# Designing a helical minibinder against an Alistipes DUF1896 protein

The target is a DUF1896 family protein from Alistipes, possibly just one domain of it. Its binding site is largely helical, mixing aromatic and aliphatic side chains with polar and charged ones.

Target sequence: MAARKKIPDPAYFARRLGAFLREHHPLLEKTEEMVRERSRRAWVSAWDALQSGDSVRTALQKADSVLYKGLLFSGYDTLRCVLAAEFPEVPESERHECVVRLLPLCKETFMRYDLGDSLLASPEYNHLILDLIGVVRRHIGECLY

The starting binder has 64 residues, forming two helices joined by a loop.

Starting sequence: MKRRRRRRIRRLKRELTRLRRMIQRLVKRGNSNGGIDPESAMELIRKKQKIVAAFHRASRRLKK

In silico complex, binder last:
């Protein structure tokens, strides 16, 4: 009774992941099944942790690890940061639309890397950033018009 | 002028190493029974992206 009251329902985790995807993966489509499955697994993880003696805080942290696994890398965020850092001629109000136009042009570049959470901690991430700067520089005129 | 640019490059390189280690620990914690704070992770990632770009710019200027 008390333990179930301390652990939110799967709907809580679904709302958290939905908000994260809207902010960091806004162009990702057909996510409803993925959100449901991750939310269920996060809830199970929190419940299992609580039953093993973990605090509620630790249980929720473990649930968040399950919920967001593999989603910390975002091509959308990466390009948005490249624009902000290297292309100040693109104002903040234009950056989203510019990324939408650039993402298809960067697809081959992204495919050269094993995209995922471990990439973020790898020297390969630096190479990806440099490659993306080059691609964007070649195509930025298409975004500013 | 070149002495200042070399100091800046060394500083940026040290910062990149520090950020890489922090992100490594964060990713490892998320893969084990530890927790992850997605907002903190995204902030570290954004910071690393900016430092990589700055390092690239500084390195290009030194070679000219």
């Amino acid at each position: 009774m008390a333990a179930r009251k301390k652990i939110p329902d799967p709907a809580y985790f679904a709302r958290r992941l939905g908000a994260f995807l809207r902010e960091h993966h806004p162009l990702l489509e057909k996510t409803e099944e993925m959100v449901r499955e991750r939310s269920r697994r996060a809830w199970v993880s929190a419940w299992d942790a609580l039953q093993s003696g973990d605090s509620v805080r630790t249980a929720l942290q473990k649930a968040d690890s399950v919920l967001y696994k593999g989603l910390l890398f975002s091509g959308y965020d990466t390009l948005r940061c490249v624009l902000a850092a290297e292309f100040p001629e693109v104002p903040e109000s234009e950056r989203h639309e510019c990324v939408v136009r650039l993402l298809p042009l960067c697809k081959e570049t992204f495919m050269r890397y094993d995209l995922g959470d471990s990439l973020l901690a790898s020297p390969e991430y630096n190479h990806l950033i440099l490659d993306l700067i080059g691609v964007v520089r070649r195509h930025i005129g298409e975004c500013l018009y | 002028m070149k002495r200042r640019r070399r100091r800046r490059i060394r500083r940026l390189k040290r910062e990149l190493t520090r950020l890489r280690r922090m992100i490594q620990r964060l990713v490892k914690r998320g893969n084990s029974n530890g927790g992850i704070d997605p907002e903190s992770a995204m902030e570290l990632i954004r910071k690393k992206q900016k430092i990589v770009a700055a390092f690239h710019r500084a390195s290009r200027r030194l070679k000219k």

All structures and outcomes here are computed predictions, not assay results. Each candidate adds one mutation to the best design so far, called the reference.

## 1. Position 27

Proline in place of Val27 yields a binder predicted to grip the target less firmly than the reference. The valine, in the first helix, rests against the target's Asp117; with proline, no reliable pose emerges. Losing that packing may matter, and proline could also distort the helix.

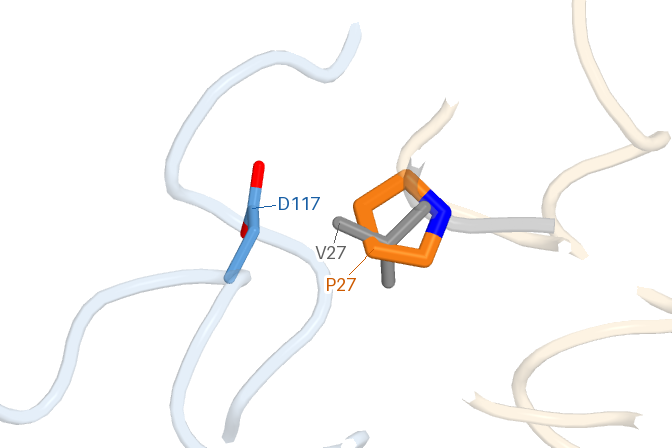
Proline in place of Val27 near Asp117, with the old side chain gray, the new one orange and target residues blue. In every panel, a dashed line is a polar contact in that particular model; the discussion ignores those that don't recur across predictions.

## 2. Position 33

Glycine in place of Asn33 greatly improves predicted binding. The loop asparagine only grazes the target's Lys62, and glycine brushes Lys62 and Ser65. Such faint contacts hardly explain the gain; perhaps glycine lets the loop turn with less strain. This candidate becomes the reference.

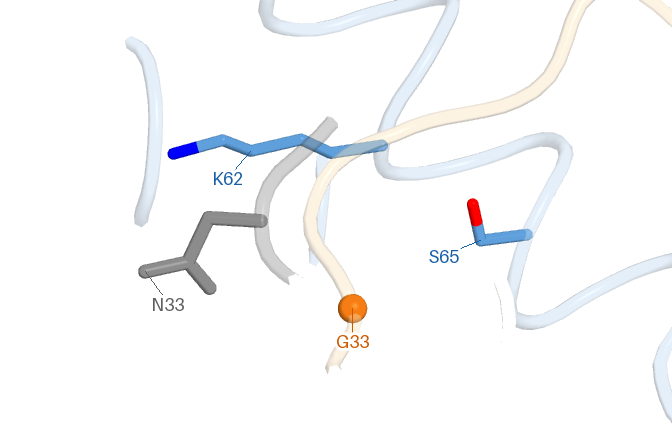
Glycine in place of Asn33, with target Lys62 and Ser65.

## 3. Position 49

With tyrosine in place of Gln49, the prediction is much worse. From the second helix, glutamine lies against the target's Cys81 and Tyr125 and hydrogen-bonds to the latter. Tyrosine keeps Cys81 and reaches Ile129, but loses Tyr125 entirely. A slim, flexible amide apparently fits here better than a rigid ring.

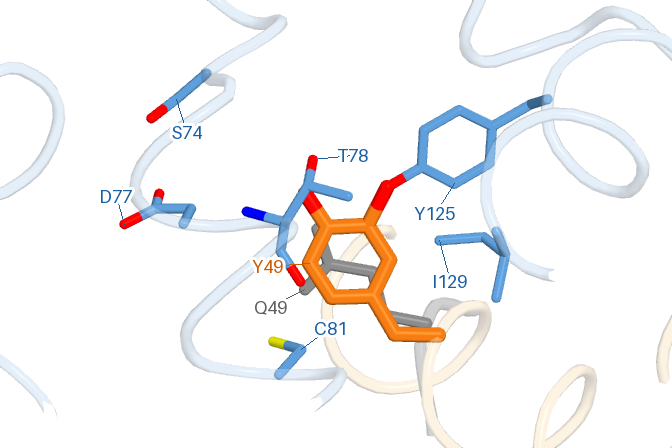
Tyrosine in place of Gln49, with target Cys81, Tyr125 and Ile129.

## 4. Position 31

Putting arginine in place of Asn31 hurts modelled binding. Asparagine, at the end of the first helix, lightly touches the target's Lys69, while arginine makes equally tenuous contact with Ser118. The contacts reveal little, but asparagine may suit the backbone shape where helix becomes loop.

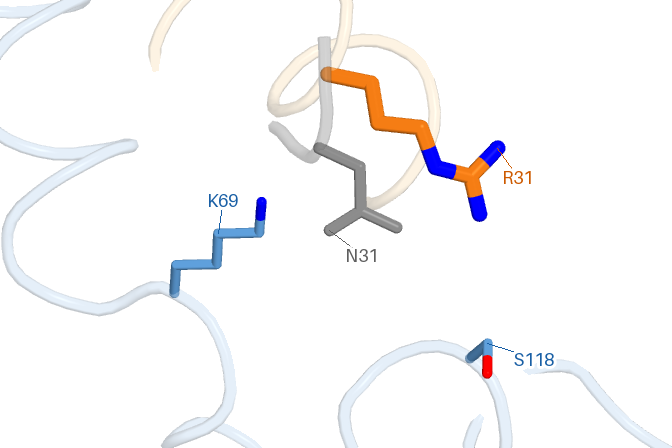
Arginine in place of Asn31, with target Lys69 and Ser118.

## 5. Position 45

Phenylalanine in place of Ile45 gives a binder expected to hold far less firmly than the reference. Isoleucine, in the second helix, meets the target's Leu120, whereas the mutant cannot be placed with confidence. Both side chains are hydrophobic, so the ring's size or shape is the likely problem.

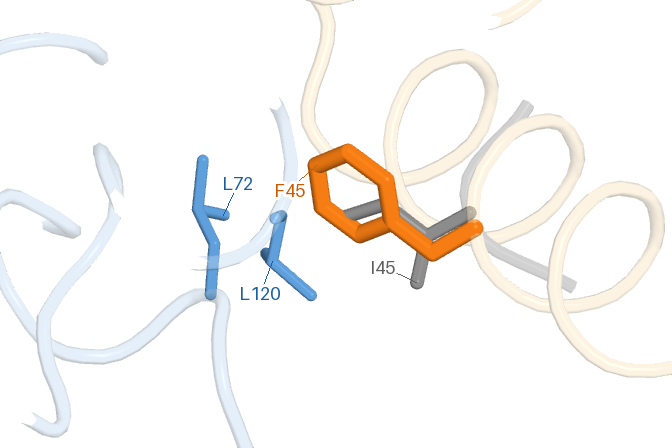
Phenylalanine in place of Ile45, with target Leu72 and Leu120.

## 6. Position 42

Leucine in place of Met42 weakens predicted binding. Both sit against the target's Phe20, His24 and Leu72, but farther along the second helix, the binder's Arg57 loses its hydrogen bond to the backbone of target Ala85. Branched leucine may seat the helix differently from pliable methionine.

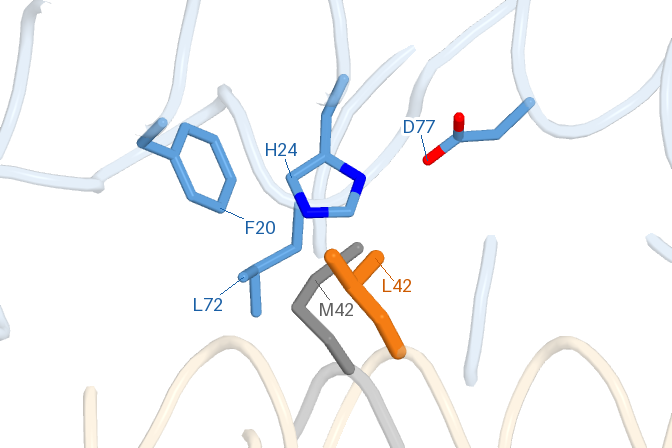
Leucine in place of Met42, with target Phe20, His24 and Leu72.

## 7. Position 31

For threonine in place of Asn31, the computed verdict is much worse. The faint touch on the target's Lys69 disappears, and nothing stable replaces it. That seems too little to explain the drop, which again suggests a local structural role for asparagine.

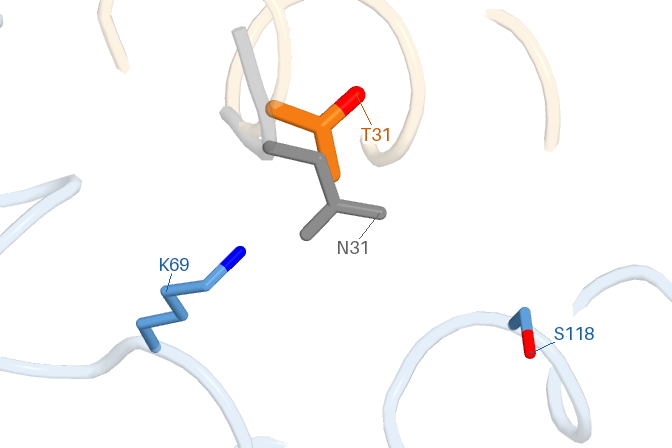
Threonine in place of Asn31, with target Lys69 and Ser118.

## 8. Position 27

The change to serine in place of Val27 badly hurts predicted binding. As with proline, a well-defined complex gives way to an uncertain pose. Taken together, the two suggest that valine's branched, nonpolar shape helps settle the first helix against the target's Asp117.

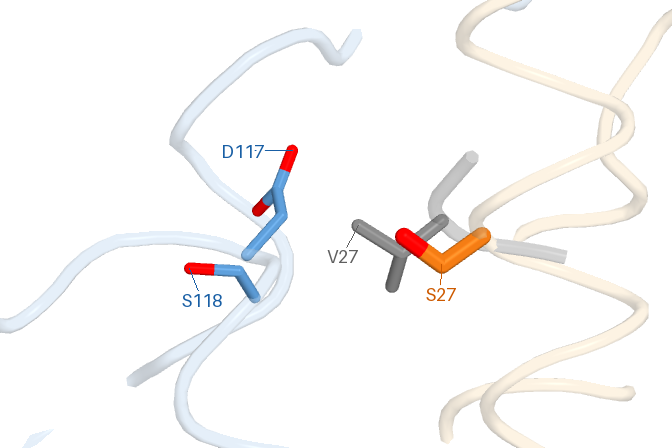
Serine in place of Val27, with target Asp117 and Ser118.

## 9. Position 31

Serine in place of Asn31 produces a looser predicted grip than the reference. Serine makes no persistent contact where asparagine skims the target's Lys69. With arginine and threonine also falling short, the preference seems specific to asparagine's amide, since being small or polar is not enough.

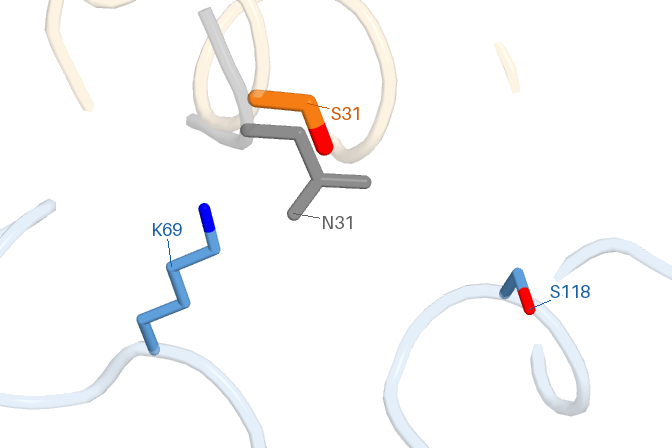
Serine in place of Asn31, with target Lys69 and Ser118.

## 10. Position 48

Leucine in place of Lys48 greatly improves modelled binding. Lysine, in the second helix, lies against the target's Tyr125 and hydrogen-bonds to the backbone of Leu120. Leucine gives up that bond but keeps the ring contact, while the binder's Arg20 gains contact with target Ser122 and a hydrogen bond to Asn126. A nonpolar side chain probably suits the ring and avoids the cost of partly burying a charge. This is the new reference.

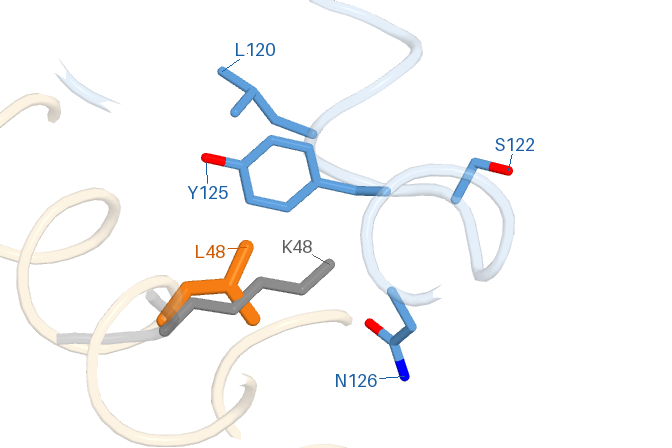
Leucine in place of Lys48, with target Leu120, Ser122, Tyr125 and Asn126.

## 11. Position 36

Arginine in place of Ile36 comes out far worse in the prediction. The loop isoleucine nestles against the target's Asp64, Ser65 and Tyr68, with a backbone-to-backbone hydrogen bond to Gln61. Arginine merely rests on Gln61. Nearby contacts rearrange, including a new backbone hydrogen bond from binder Gly30 to target Ser65, but apparently cannot replace a compact hydrophobic anchor.

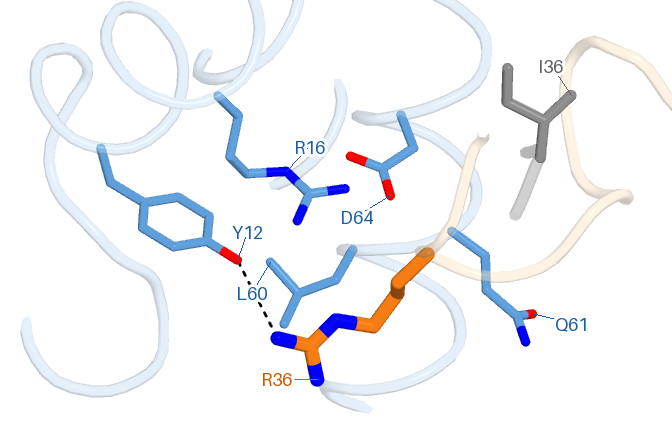
Arginine in place of Ile36, with the old binder laid onto the new pose, near target Arg16, Gln61 and Asp64.

## 12. Position 26

Having glutamine in place of Leu26 is about neutral for predicted binding. Leucine, in the first helix, scarcely reaches the target's Leu72, and glutamine has no lasting partner. Binder Arg29 gains a hydrogen bond to target Gln61, and binder Glu39 a salt bridge to target Arg16, without net benefit. The reference keeps its leucine.

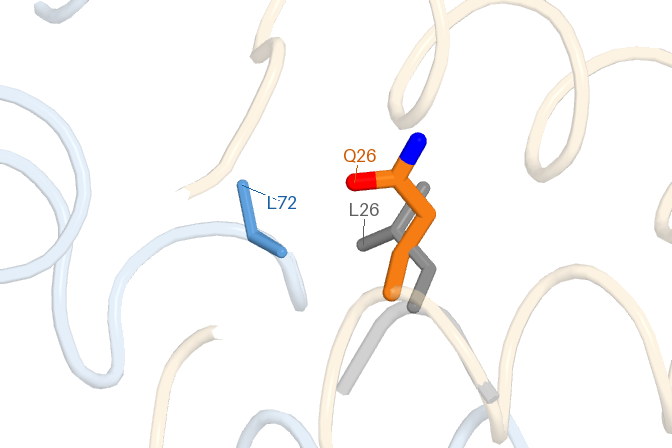
Glutamine in place of Leu26, with target Leu72.

## 13. Position 56

Aspartate in place of His56 yields a binder expected to grip less firmly than the reference. Histidine, late in the second helix, covers the target's Leu130 and Ile133; aspartate reaches only Leu130. A short, charged side chain is probably a poor cover for this hydrophobic patch, and new backbone hydrogen bonds from the binder's loop to target Ser65 do not compensate.

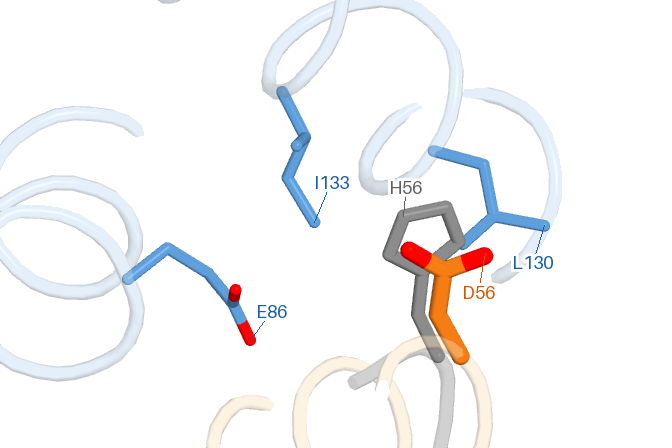
Aspartate in place of His56, with target Glu86, Leu130 and Ile133.

## 14. Position 52

Tyrosine in place of Val52 has little effect on computed binding. It keeps valine's contacts with the target's Asn126 and Ile129 and adds Tyr125, while binder His56 gains a hydrogen bond to Asn126. However, binder Arg20 loses Ser122 and Asn126, and binder Arg57 loses its salt bridge to target Glu86. Gains and losses seem to cancel, and valine stays.

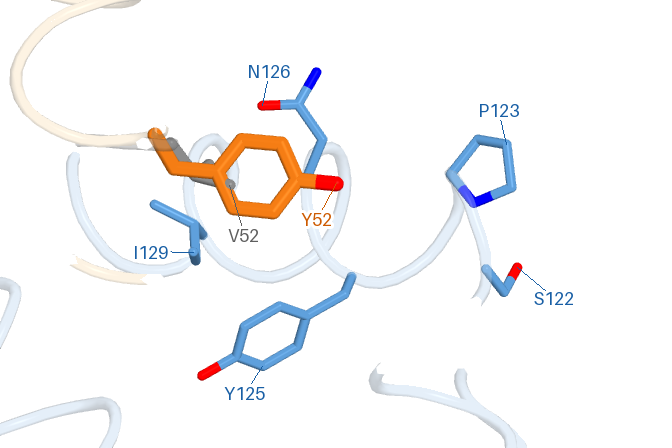
Tyrosine in place of Val52, with target Ser122, Tyr125, Asn126 and Ile129.

## 15. Position 38

With leucine in place of Pro38, the prediction is better. At the start of the second helix, proline contacts the target's Asp64 and Tyr68; leucine contacts Phe20 and Tyr68, plausibly a better match for a nonpolar side chain. Binder His56 also gains target Ile129 and a hydrogen bond to the Asn126 backbone, though binder Met42 loses target Leu72. The mutation joins the reference.

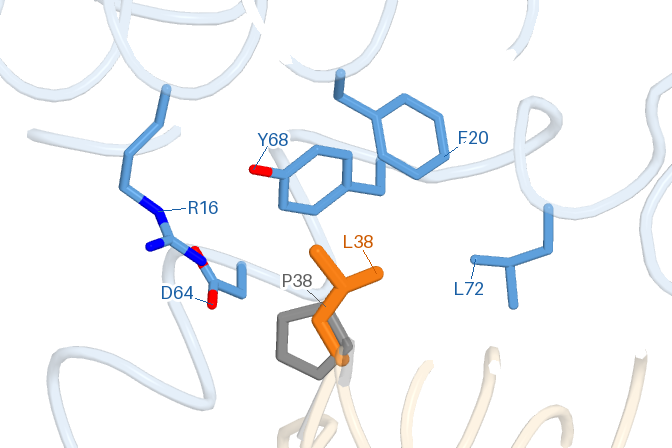
Leucine in place of Pro38, with target Phe20, Asp64, Tyr68 and Leu72.

## 16. Position 24

The switch to glycine in place of Gln24 is roughly neutral for modelled binding. Glutamine, in the first helix, leans on the target's Ala121, which glycine hardly reaches. Binder Ile45 and His56 also lose target Leu72 and Ile129, respectively. These contacts appear dispensable here, but with no gain, glutamine remains.

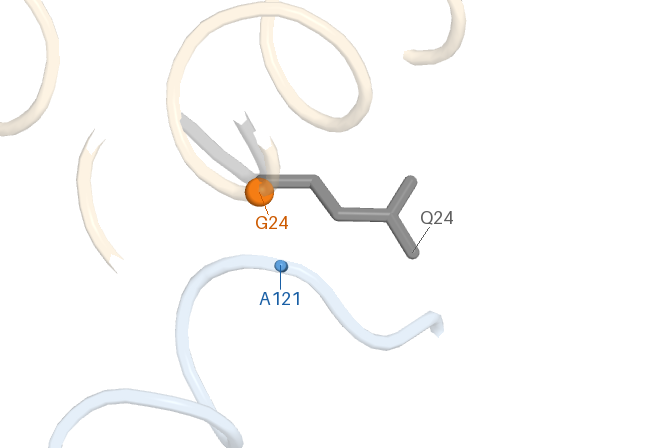
Glycine in place of Gln24, with target Ala121.

## 17. Position 20

Lysine in place of Arg20 gives about the same predicted grip as the reference. Arginine, in the first helix, runs along the target's Ala121, Ser122 and Pro123 and hydrogen-bonds to Asn126. Lysine packs only against Ala121, but keeps the Asn126 bond and adds one to the Ser122 backbone. Despite some packing changes elsewhere, either long hydrogen-bond donor seems to serve. Arginine is retained.

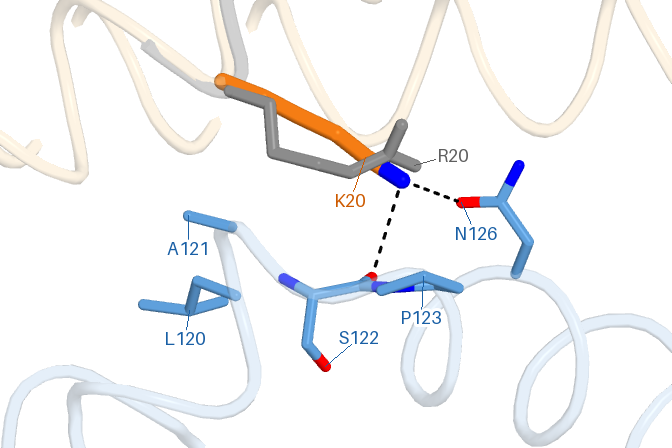
Lysine in place of Arg20, with target Ala121, Ser122, Pro123 and Asn126.

## What the predictions favor

The best design carries glycine in place of Asn33, leucine in place of Lys48 and leucine in place of Pro38. Its interface is confidently modelled, and it is predicted to bind far better than the starting design.

Final sequence: MKRRRRRRIRRLKRELTRLRRMIQRLVKRGNSGGGIDLESAMELIRKLQKIVAAFHRASRRLKK

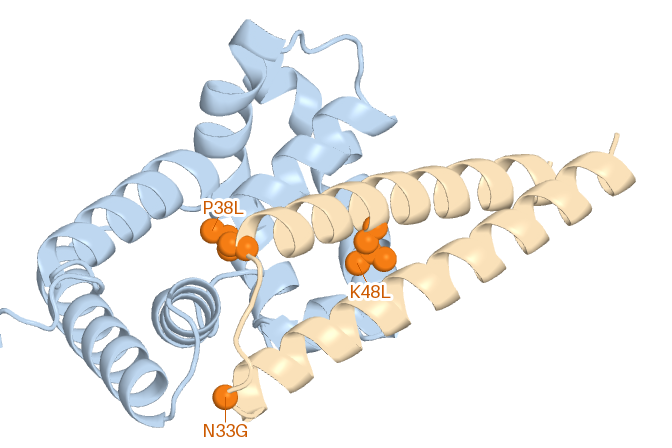
The final complex, with the target pale blue, the binder pale orange and side chains that differ from the start as orange spheres.

The predictions favor a binder whose interface rests on modestly sized nonpolar side chains. Its Leu38 and Met42 meet the target's Phe20, Ile45 meets Leu72 and Leu120, and Leu48 lies against Tyr125. Val27 supports the first helix at target Asp117, while the loop does best with isoleucine at 36 and glycine at 33.

Particular polar residues complete the fit: Gln49 bonding to the target's Tyr125, His56 covering Leu130 and Ile133, and Asn31, which hydrogen-bonds to Lys69 in the final model. Binder position 20 accepts arginine or lysine, and positions 24, 26 and 52 tolerate the replacements tried.

The models argue against aromatic bulk at binder positions 45 and 49, the charged side chains tried at 36, 48 and 56, leucine at 42, and giving up Val27 or Asn31. They favor preserving snug packing, since a new hydrogen bond does not reliably make up for its loss.